# Reading a nanobody interface on corrinoid adenosyltransferase

The target, corrinoid adenosyltransferase from Bacteriovoracales (possibly one domain of it): MAKSKVYTRSGDKGQTGLVGGSRISKGSDLIDLYGEVDELNSHLGVATTLINDKALLEDLHTIQVKLFDLGSNLACEVEKRLQFKLPQLSKQDVDWLEQKIDKLDTELEPLKYFVLPGGSQACAVLHVCRTVCRRVERKMVAHLAVEDTPESSREYINRLSDYFFVLSRYINKVEGKAEIYWVPKKD

The starting nanobody: EVQLLESGGGEVQPGGSLRLSCAASGFTFSSYPFSWYRQAPGKQREWVSVINRGGSTGYAESVKGRFTISRDNAKNTLYLQMSSLRAEDTAVYYCARLLRTHRGYFIESWGQGTLVTVKP

Backbone model:
């Protein structure tokens, strides 16, 4: 099995691919993935302009910091991440999201049907965050070997999409907006 | 086989108290979140309360401060302590086991229900 490695050598020369060595991940794939995380964080920024709850805003800003940390690691050669002392995600960050999800879920009644995105503007933007977050996860899986993947980052991104879903429901509730359900056709 | 069996219902005067129980079997009780629902005659089933695996709780506004959900993982039993009961609390009460998904909690299975009657 070929070692999966991030080479950034040729990126500075405008070339694709490697000169003089084998390579599994391309610099263009990593630049794209960094860009995907940056896009997610930008959509989250839009969501923060629509939310007035101070405690939620503190949570969202914490998430934005963690997304920046992830992006910095993705934009960095694997061998240099510790050398540059880049902030790392950890299991505690994933646990933090799970605790926030669980708290929000106690404020919401269980679902009978799947929810369609919509309602308040904040809810709609959070659904955009959710779907972009899921695209980030798919691209991480497609383009990063396990050994090149920043610690806890797949779990964090996976859980973050769940957080956006639950938060979108909560925001509709506190803003007094009805949930829109997908209801299977009745016979 | 998953089984949920409610008990503790009965007749009570306004302002009275009752404690409902839901005995669970056929699965690892501590691994699941649970909810109480109720259905008054002629009305749709409505959410009452939820408790997650870690013991955090939530309540419908109509019962907040009067009802307390709890769980005893050693006895595989879910509880609903009801106080300050009112006529509008008259309903069949159901416990429900929930399924945690990436989209929150869904109702997976129901008990048979126990009737609570608050006399006018």
């Amino acid at each position: 099995m070929a070692k999966s490695k991030v080479y950034t050598r040729s990126g500075d020369k405008g070339q694709t691919g490697l000169v003089g060595g084998s390579r599994i991940s391309k610099g263009s794939d990593l630049i794209d993935l960094y860009g995907e995380v940056d896009e997610l964080n930008s959509h989250l920024g839009v969501a923060t302009t629509l939310i007035n709850d101070k405690a939620l805003l503190e949570d969202l800003h914490t998430i934005q910091v963690k997304l920046f940390d992830l992006g910095s690691n993705l934009a960095c050669e694997v061998e240099k991440r510790l050398q540059f002392k880049l902030p790392q995600l950890s299991k505690q960050d994933v646990d933090w999201l799970e605790q926030k999800i669980d708290k929000l879920d106690t404020e919401l009644e269980p679902l009978k049907y799947f929810v369609l995105p919509g309602g308040s503007q904040a809810c709609a933007v959070l659904h955009v965050c959710r779907t972009v977050c899921r695209r980030v996860e798919r691209k991480m899986v497609a383009h990063l070997a396990v050994e090149d993947t920043p610690e806890s980052s797949r779990e964090y991104i996976n859980r973050l999409s769940d957080y956006f879903f639950v938060l979108s429901r909560y925001i509709n509730k506190v803003e007094g907006k009805a949930e829109i359900y997908w209801v299977p056709k009745k016979d | 086989e998953v089984q949920l069996l409610e008990s503790g219902g009965g007749e009570v005067q306004p302002g009275g108290s009752l404690r409902l129980s839901c005995a669970a079997s056929g699965f690892t009780f501590s691994s699941y979140p649970f909810s109480w629902y109720r259905q008054a005659p002629g009305k749709q089933r409505e959410w009452v309360s939820v408790i997650n695996r870690g013991g955090s709780t939530g309540y419908a506004e109509s019962v907040k401060g009067r009802f307390t959900i709890s769980r005893d993982n050693a006895k595989n039993t879910l509880y609903l302590q009801m106080s300050s009961l009112r006529a509008e609390d008259t309903a069949v009460y159901y416990c429900a086991r929930l399924l945690r998904t990436h989209r929150g909690y869904f109702i997976e299975s129901w008990g048979q229900g126990t009737l609570v009657t608050v006399k006018p």

The site on the target joins a loop, Leu108 to Phe114, with the preceding helical stretch, Ile101 to Glu107, and further helical residues including Arg130, Arg134, Asp162 and Phe165. Numbering is sequential along each chain and follows no antibody scheme.

None of these binders has been made or tested, so every structure and binding effect is a prediction. Each mutant carries one edit to the nanobody and is compared with the reference, the best design so far.

## Serine in place of His102

Can this CDR3 position manage with a small polar side chain? The mutant ranks worse. Histidine rests against the target's Asp162, and serine may be too short to do so, though the mutant has no reliable modelled placement to check this against.

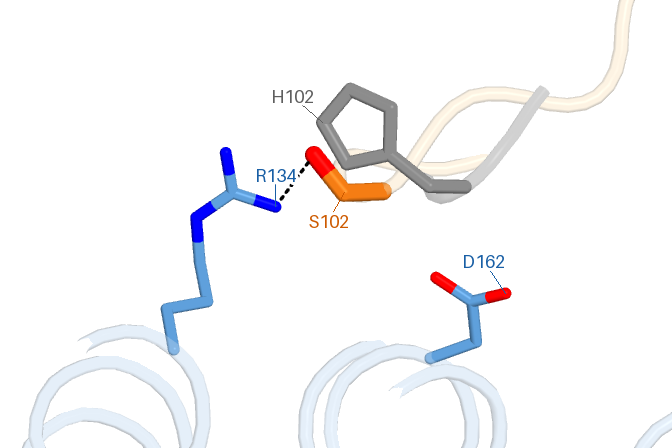
Serine (orange) in place of His102 (gray), with target residues Arg134 and Asp162 in blue. The close-ups each come from a single predicted structure, whose polar contacts are dashed; the discussion ignores those that don't recur across predictions.

## Tryptophan in place of Tyr105

What does a larger aromatic ring do here in CDR3? It is predicted to destabilize the complex. Tyrosine lies against the target's Pro110 and shares a backbone hydrogen bond with its Leu111. How the mutant docks is uncertain, so a poor fit for the bulkier ring is only an inference.

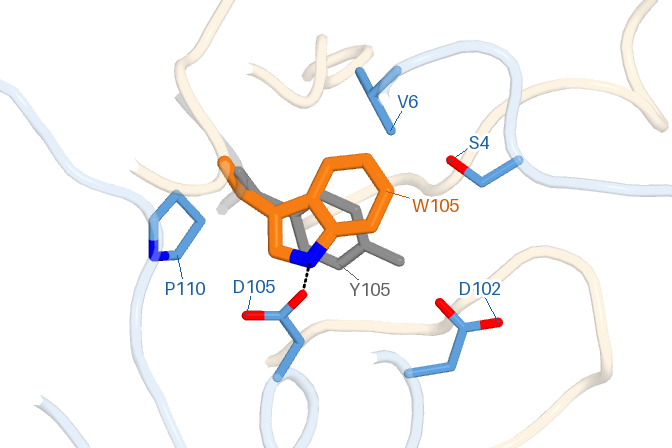
Tryptophan in place of Tyr105, with target residues including Asp102, Asp105 and Pro110.

## Alanine in place of Thr57

Does trimming a CDR2 threonine matter? The mutant ranks better and becomes the reference. Both side chains only graze the target's Thr106, so the contacts leave the gain unexplained.

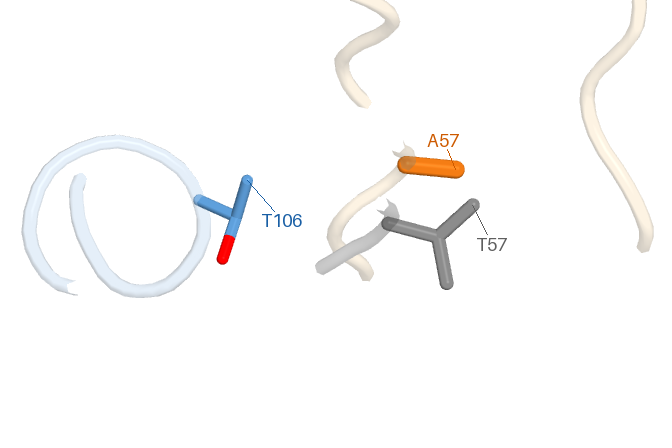
Alanine in place of Thr57, beside the target's Thr106.

## Tyrosine in place of His102

Could another polar ring stand in for the CDR3 histidine? Tyrosine ranks worse. In the current reference, histidine both touches the target's Asp162 and hydrogen-bonds to it, whereas tyrosine merely brushes target residues Arg134, Asp162 and Phe165. Taken with the serine mutant, this suggests that histidine has the reach and geometry to suit the carboxylate.

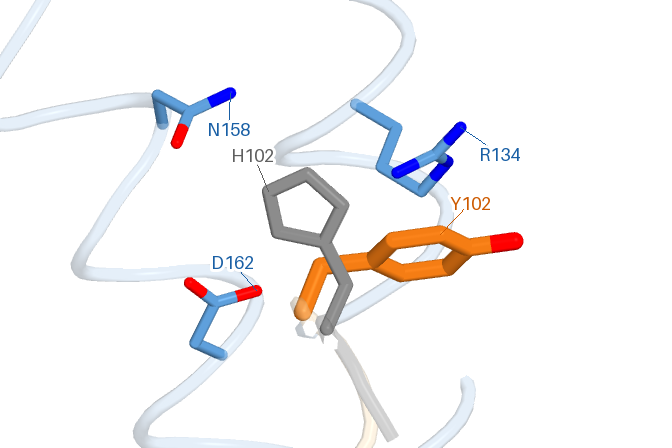
Tyrosine in place of His102, with the target's Arg134, Asn158 and Asp162.

## Methionine in place of Ile107

What if a branched CDR3 side chain becomes a flexible one? The edit is predicted to destabilize the complex. The backbone hydrogen bond from Ile107 to the target's Leu111 gives way to a faint contact. Isoleucine, branched at its beta carbon, favors an extended backbone and may help hold that pairing in line.

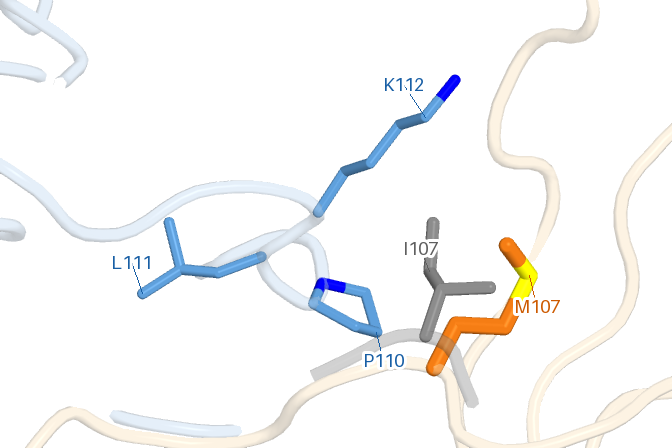
Methionine in place of Ile107, with the target's Pro110, Leu111 and Lys112.

## Leucine in place of Ser56

How does a longer, nonpolar side chain fare here in CDR2? It ranks better, and Leu56 joins Ala57 in the reference. Serine has no lasting contact, while leucine settles against Asp102 and Thr106 on the target helix, plausibly covering their carbon atoms. The nanobody's framework Trp47 also gains contact with the target's Leu108.

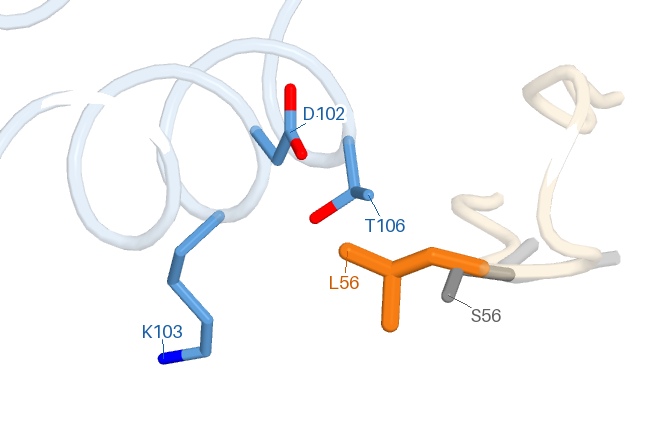
Leucine in place of Ser56, with the target's Asp102, Lys103 and Thr106.

## Proline in place of Phe106

What comes of exchanging a CDR3 aromatic ring for backbone rigidity? The mutant ranks far worse. Phenylalanine spans the target's Leu111, Lys112, Tyr113 and Phe114, and with proline no dependable binding arrangement emerges. Proline probably gives up that broad surface and may distort the neighboring backbone bonds too.

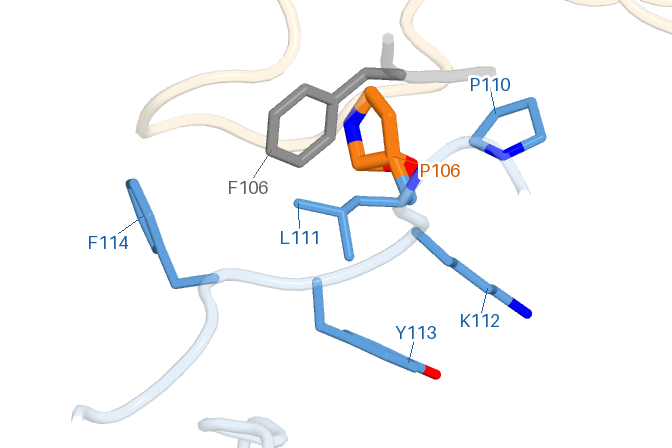
Proline in place of Phe106, with the target loop from Pro110 to Phe114.

## Phenylalanine in place of Tyr59

Does this CDR2 hydroxyl count for anything? The ranking is essentially unchanged without it, and the reference keeps tyrosine. Either ring makes only glancing contact with the target's Thr106, consistent with a hydroxyl that has little to do at the interface.

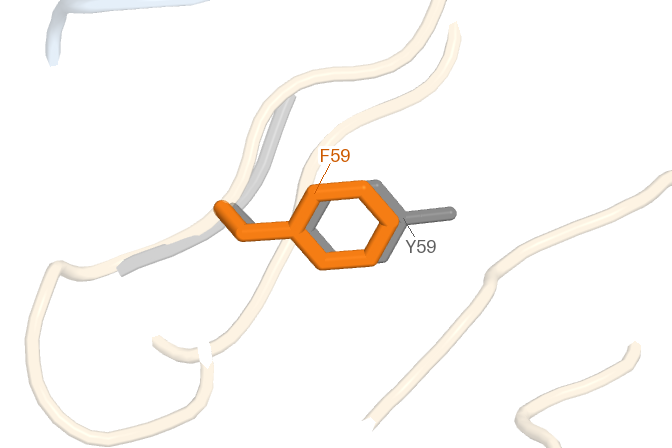
Phenylalanine in place of Tyr59, with no target residue near enough to draw.

## Isoleucine in place of Leu56

Are two isomers interchangeable in CDR2? Here the swap is predicted to destabilize the complex greatly. Isoleucine keeps leucine's contact with the target's Thr106 but loses the one with Asp102. Branching closer to the backbone may fit this helix poorly, implying that shape matters as well as nonpolar character.

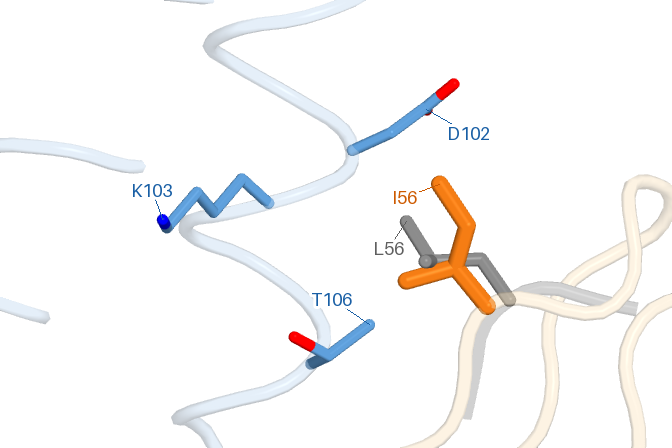
Isoleucine in place of Leu56, with the target's Asp102, Lys103 and Thr106.

## Leucine in place of Arg103

What happens when this CDR3 position loses its charge? The mutant ranks about the same, so arginine stays. Arginine leans on the target's Phe165 but lies near its Arg130, another positive charge. Leucine avoids that pairing and meets both Phe114 and Phe165 of the target, while the nanobody's Val50 picks up the target's Thr106. These changes look favorable, and the contacts do not explain why no gain follows.

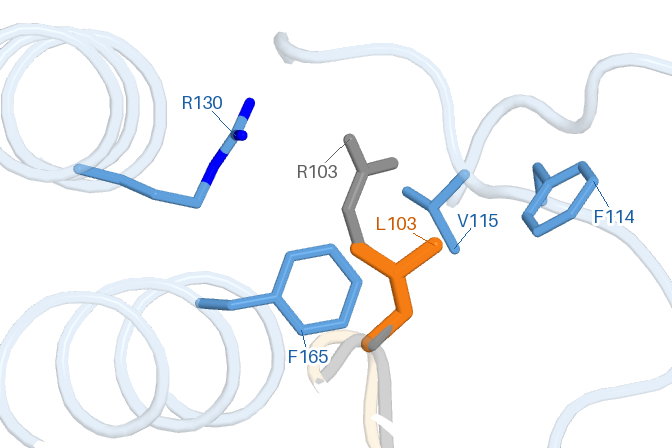
Leucine in place of Arg103, with target residues including Phe114, Arg130 and Phe165.

## Asparagine in place of Gly58

How does CDR2 respond to a side chain where it had none? This mutant ranks far worse. Glycine just skims the target's Thr106, and the asparagine mutant cannot be placed with confidence. There may be too little room, or the backbone may need glycine's flexibility.

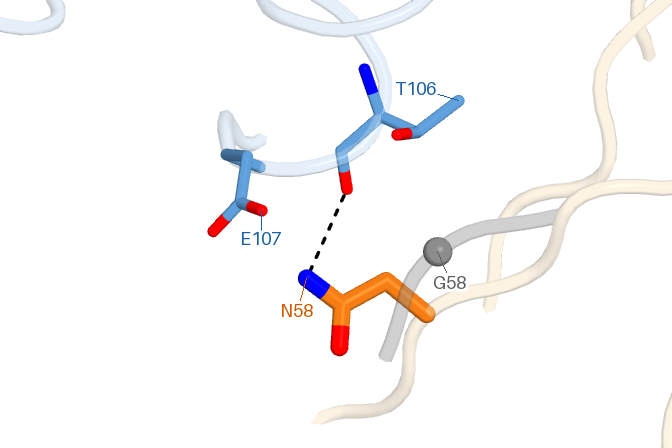
Asparagine in place of Gly58, with the target's Thr106 and Glu107.

## Serine in place of Leu98

Would a small polar residue suit the base of CDR3? The prediction is a much less stable complex. Leucine presses on the target's Pro110, which serine hardly reaches. The nanobody's Ile107 now meets that proline but loses its backbone bond to the target's Leu111, and its Arg103 leaves target residues Arg130 and Phe165. Leu98 therefore seems to support the lie of the whole loop.

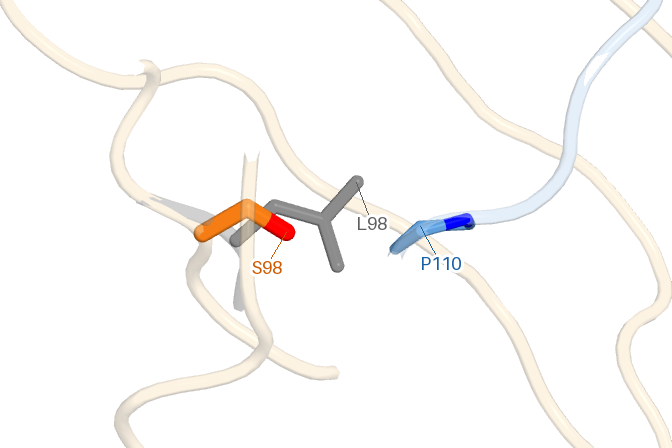
Serine in place of Leu98, beside the target's Pro110.

## Tyrosine in place of Ile107

What about an aromatic ring late in CDR3? It ranks far worse. The backbone bond to the target's Leu111 survives and tyrosine adds contact with its Lys112, while the nanobody's Trp47 loses the target's Leu108. The ring may shift the binder, but these contacts do not readily explain so large a drop.

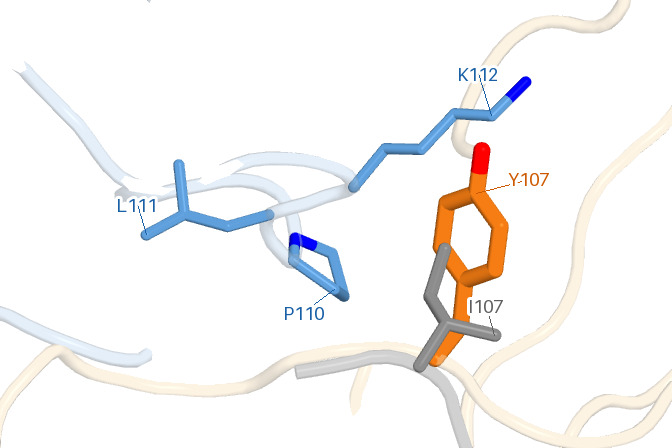
Tyrosine in place of Ile107, with the target's Pro110, Leu111 and Lys112.

## Valine in place of Gly104

What does added nonpolar bulk do in the middle of CDR3? It is predicted to destabilize the complex severely. Glycine scarcely meets the target's Phe165, whereas valine sits against both that ring and the target's Leu111. However, the nanobody's His102 loses its hydrogen bond and packing with the target's Asp162, which binder residue Arg103 touches instead. The new contacts seem to come at the cost of rearranging the loop.

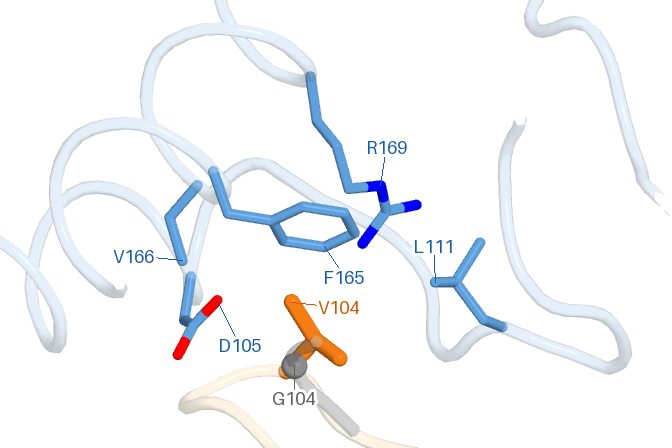
Valine in place of Gly104, with target residues including Leu111, Phe165 and Val166.

## Arginine in place of Tyr105

Can a long, charged side chain replace this CDR3 ring? The edit is predicted to stabilize the complex and enters the reference. Tyrosine lies against the target's Asp105 and Pro110. Arginine gives up the proline but stays against Asp105, forms a salt bridge with it, and hydrogen-bonds to the target backbone at Asp105 and Leu108. The backbone bond to the target's Leu111 remains.

Elsewhere, framework Tyr37 gains the target's Pro110, while the nanobody's His102 and Arg103 lose packing against target Asp162 and Phe165, respectively. The acid and backbone carbonyls at this helix end probably suit a positive hydrogen-bond donor better than either tyrosine or tryptophan.

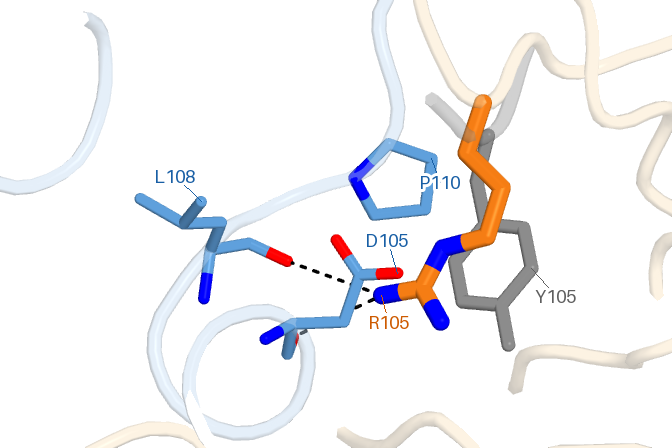
Arginine in place of Tyr105, with the target's Asp105, Leu108 and Pro110.

## Phenylalanine in place of Leu56

How does a flat ring compare with leucine in CDR2? It ranks worse. Phenylalanine retains contact with the target's Asp102 but loses Thr106, the reverse of isoleucine. Of the residues tried here, only leucine engages both, which may account for its advantage.

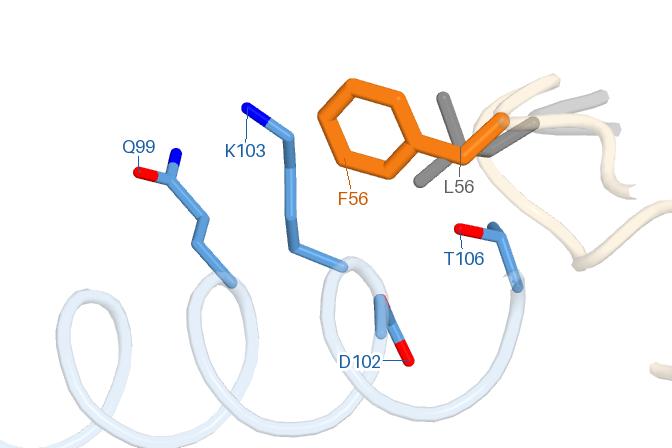
Phenylalanine in place of Leu56, with the target's Gln99, Asp102, Lys103 and Thr106.

## The resulting design

The best design overall has leucine in place of Ser56, alanine in place of Thr57 and arginine in place of Tyr105. It ranks far better than the start, and its interface is predicted with confidence.

Its sequence: EVQLLESGGGEVQPGGSLRLSCAASGFTFSSYPFSWYRQAPGKQREWVSVINRGGLAGYAESVKGRFTISRDNAKNTLYLQMSSLRAEDTAVYYCARLLRTHRGRFIESWGQGTLVTVKP

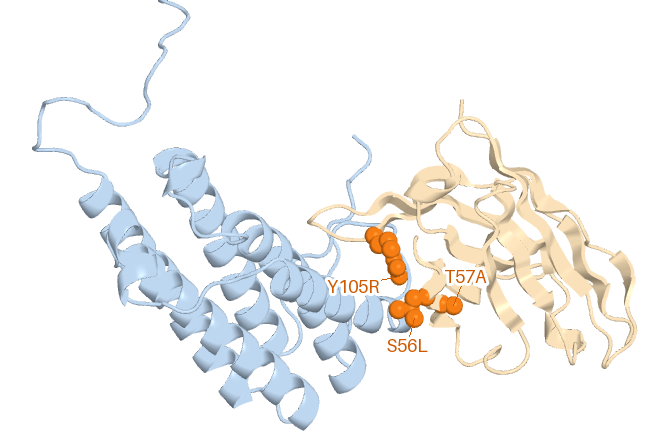
The whole final complex, with the target pale blue, the nanobody pale orange and the side chains that differ from the start as orange spheres.

## What this target wants from a binder

Along the target loop, the predictions favor backbone pairing surrounded by nonpolar contact. Binder positions 105 and 107 hydrogen-bond to the target's Leu111, the binder's aromatic Phe106 spreads across the loop, and its Leu98, Trp47 and Tyr37 gather around the target's Pro110.

On the helices, they favor leucine at binder position 56 to span the target's Asp102 and Thr106, histidine at 102 to bond with the target's Asp162, and arginine at 105 to join the binder's Arg100 in pairing with the target's Asp105. Alanine is preferred to threonine at binder position 57 for no evident reason, while positions 59 and 103 tolerate the edits tried.

In the binder, the predictions argue against adding bulk at Gly58 or Gly104, shrinking Leu98 to serine, putting proline at 106, or exchanging Ile107 for methionine or tyrosine. An added local contact is no assurance of a better rank, especially when contacts elsewhere are lost.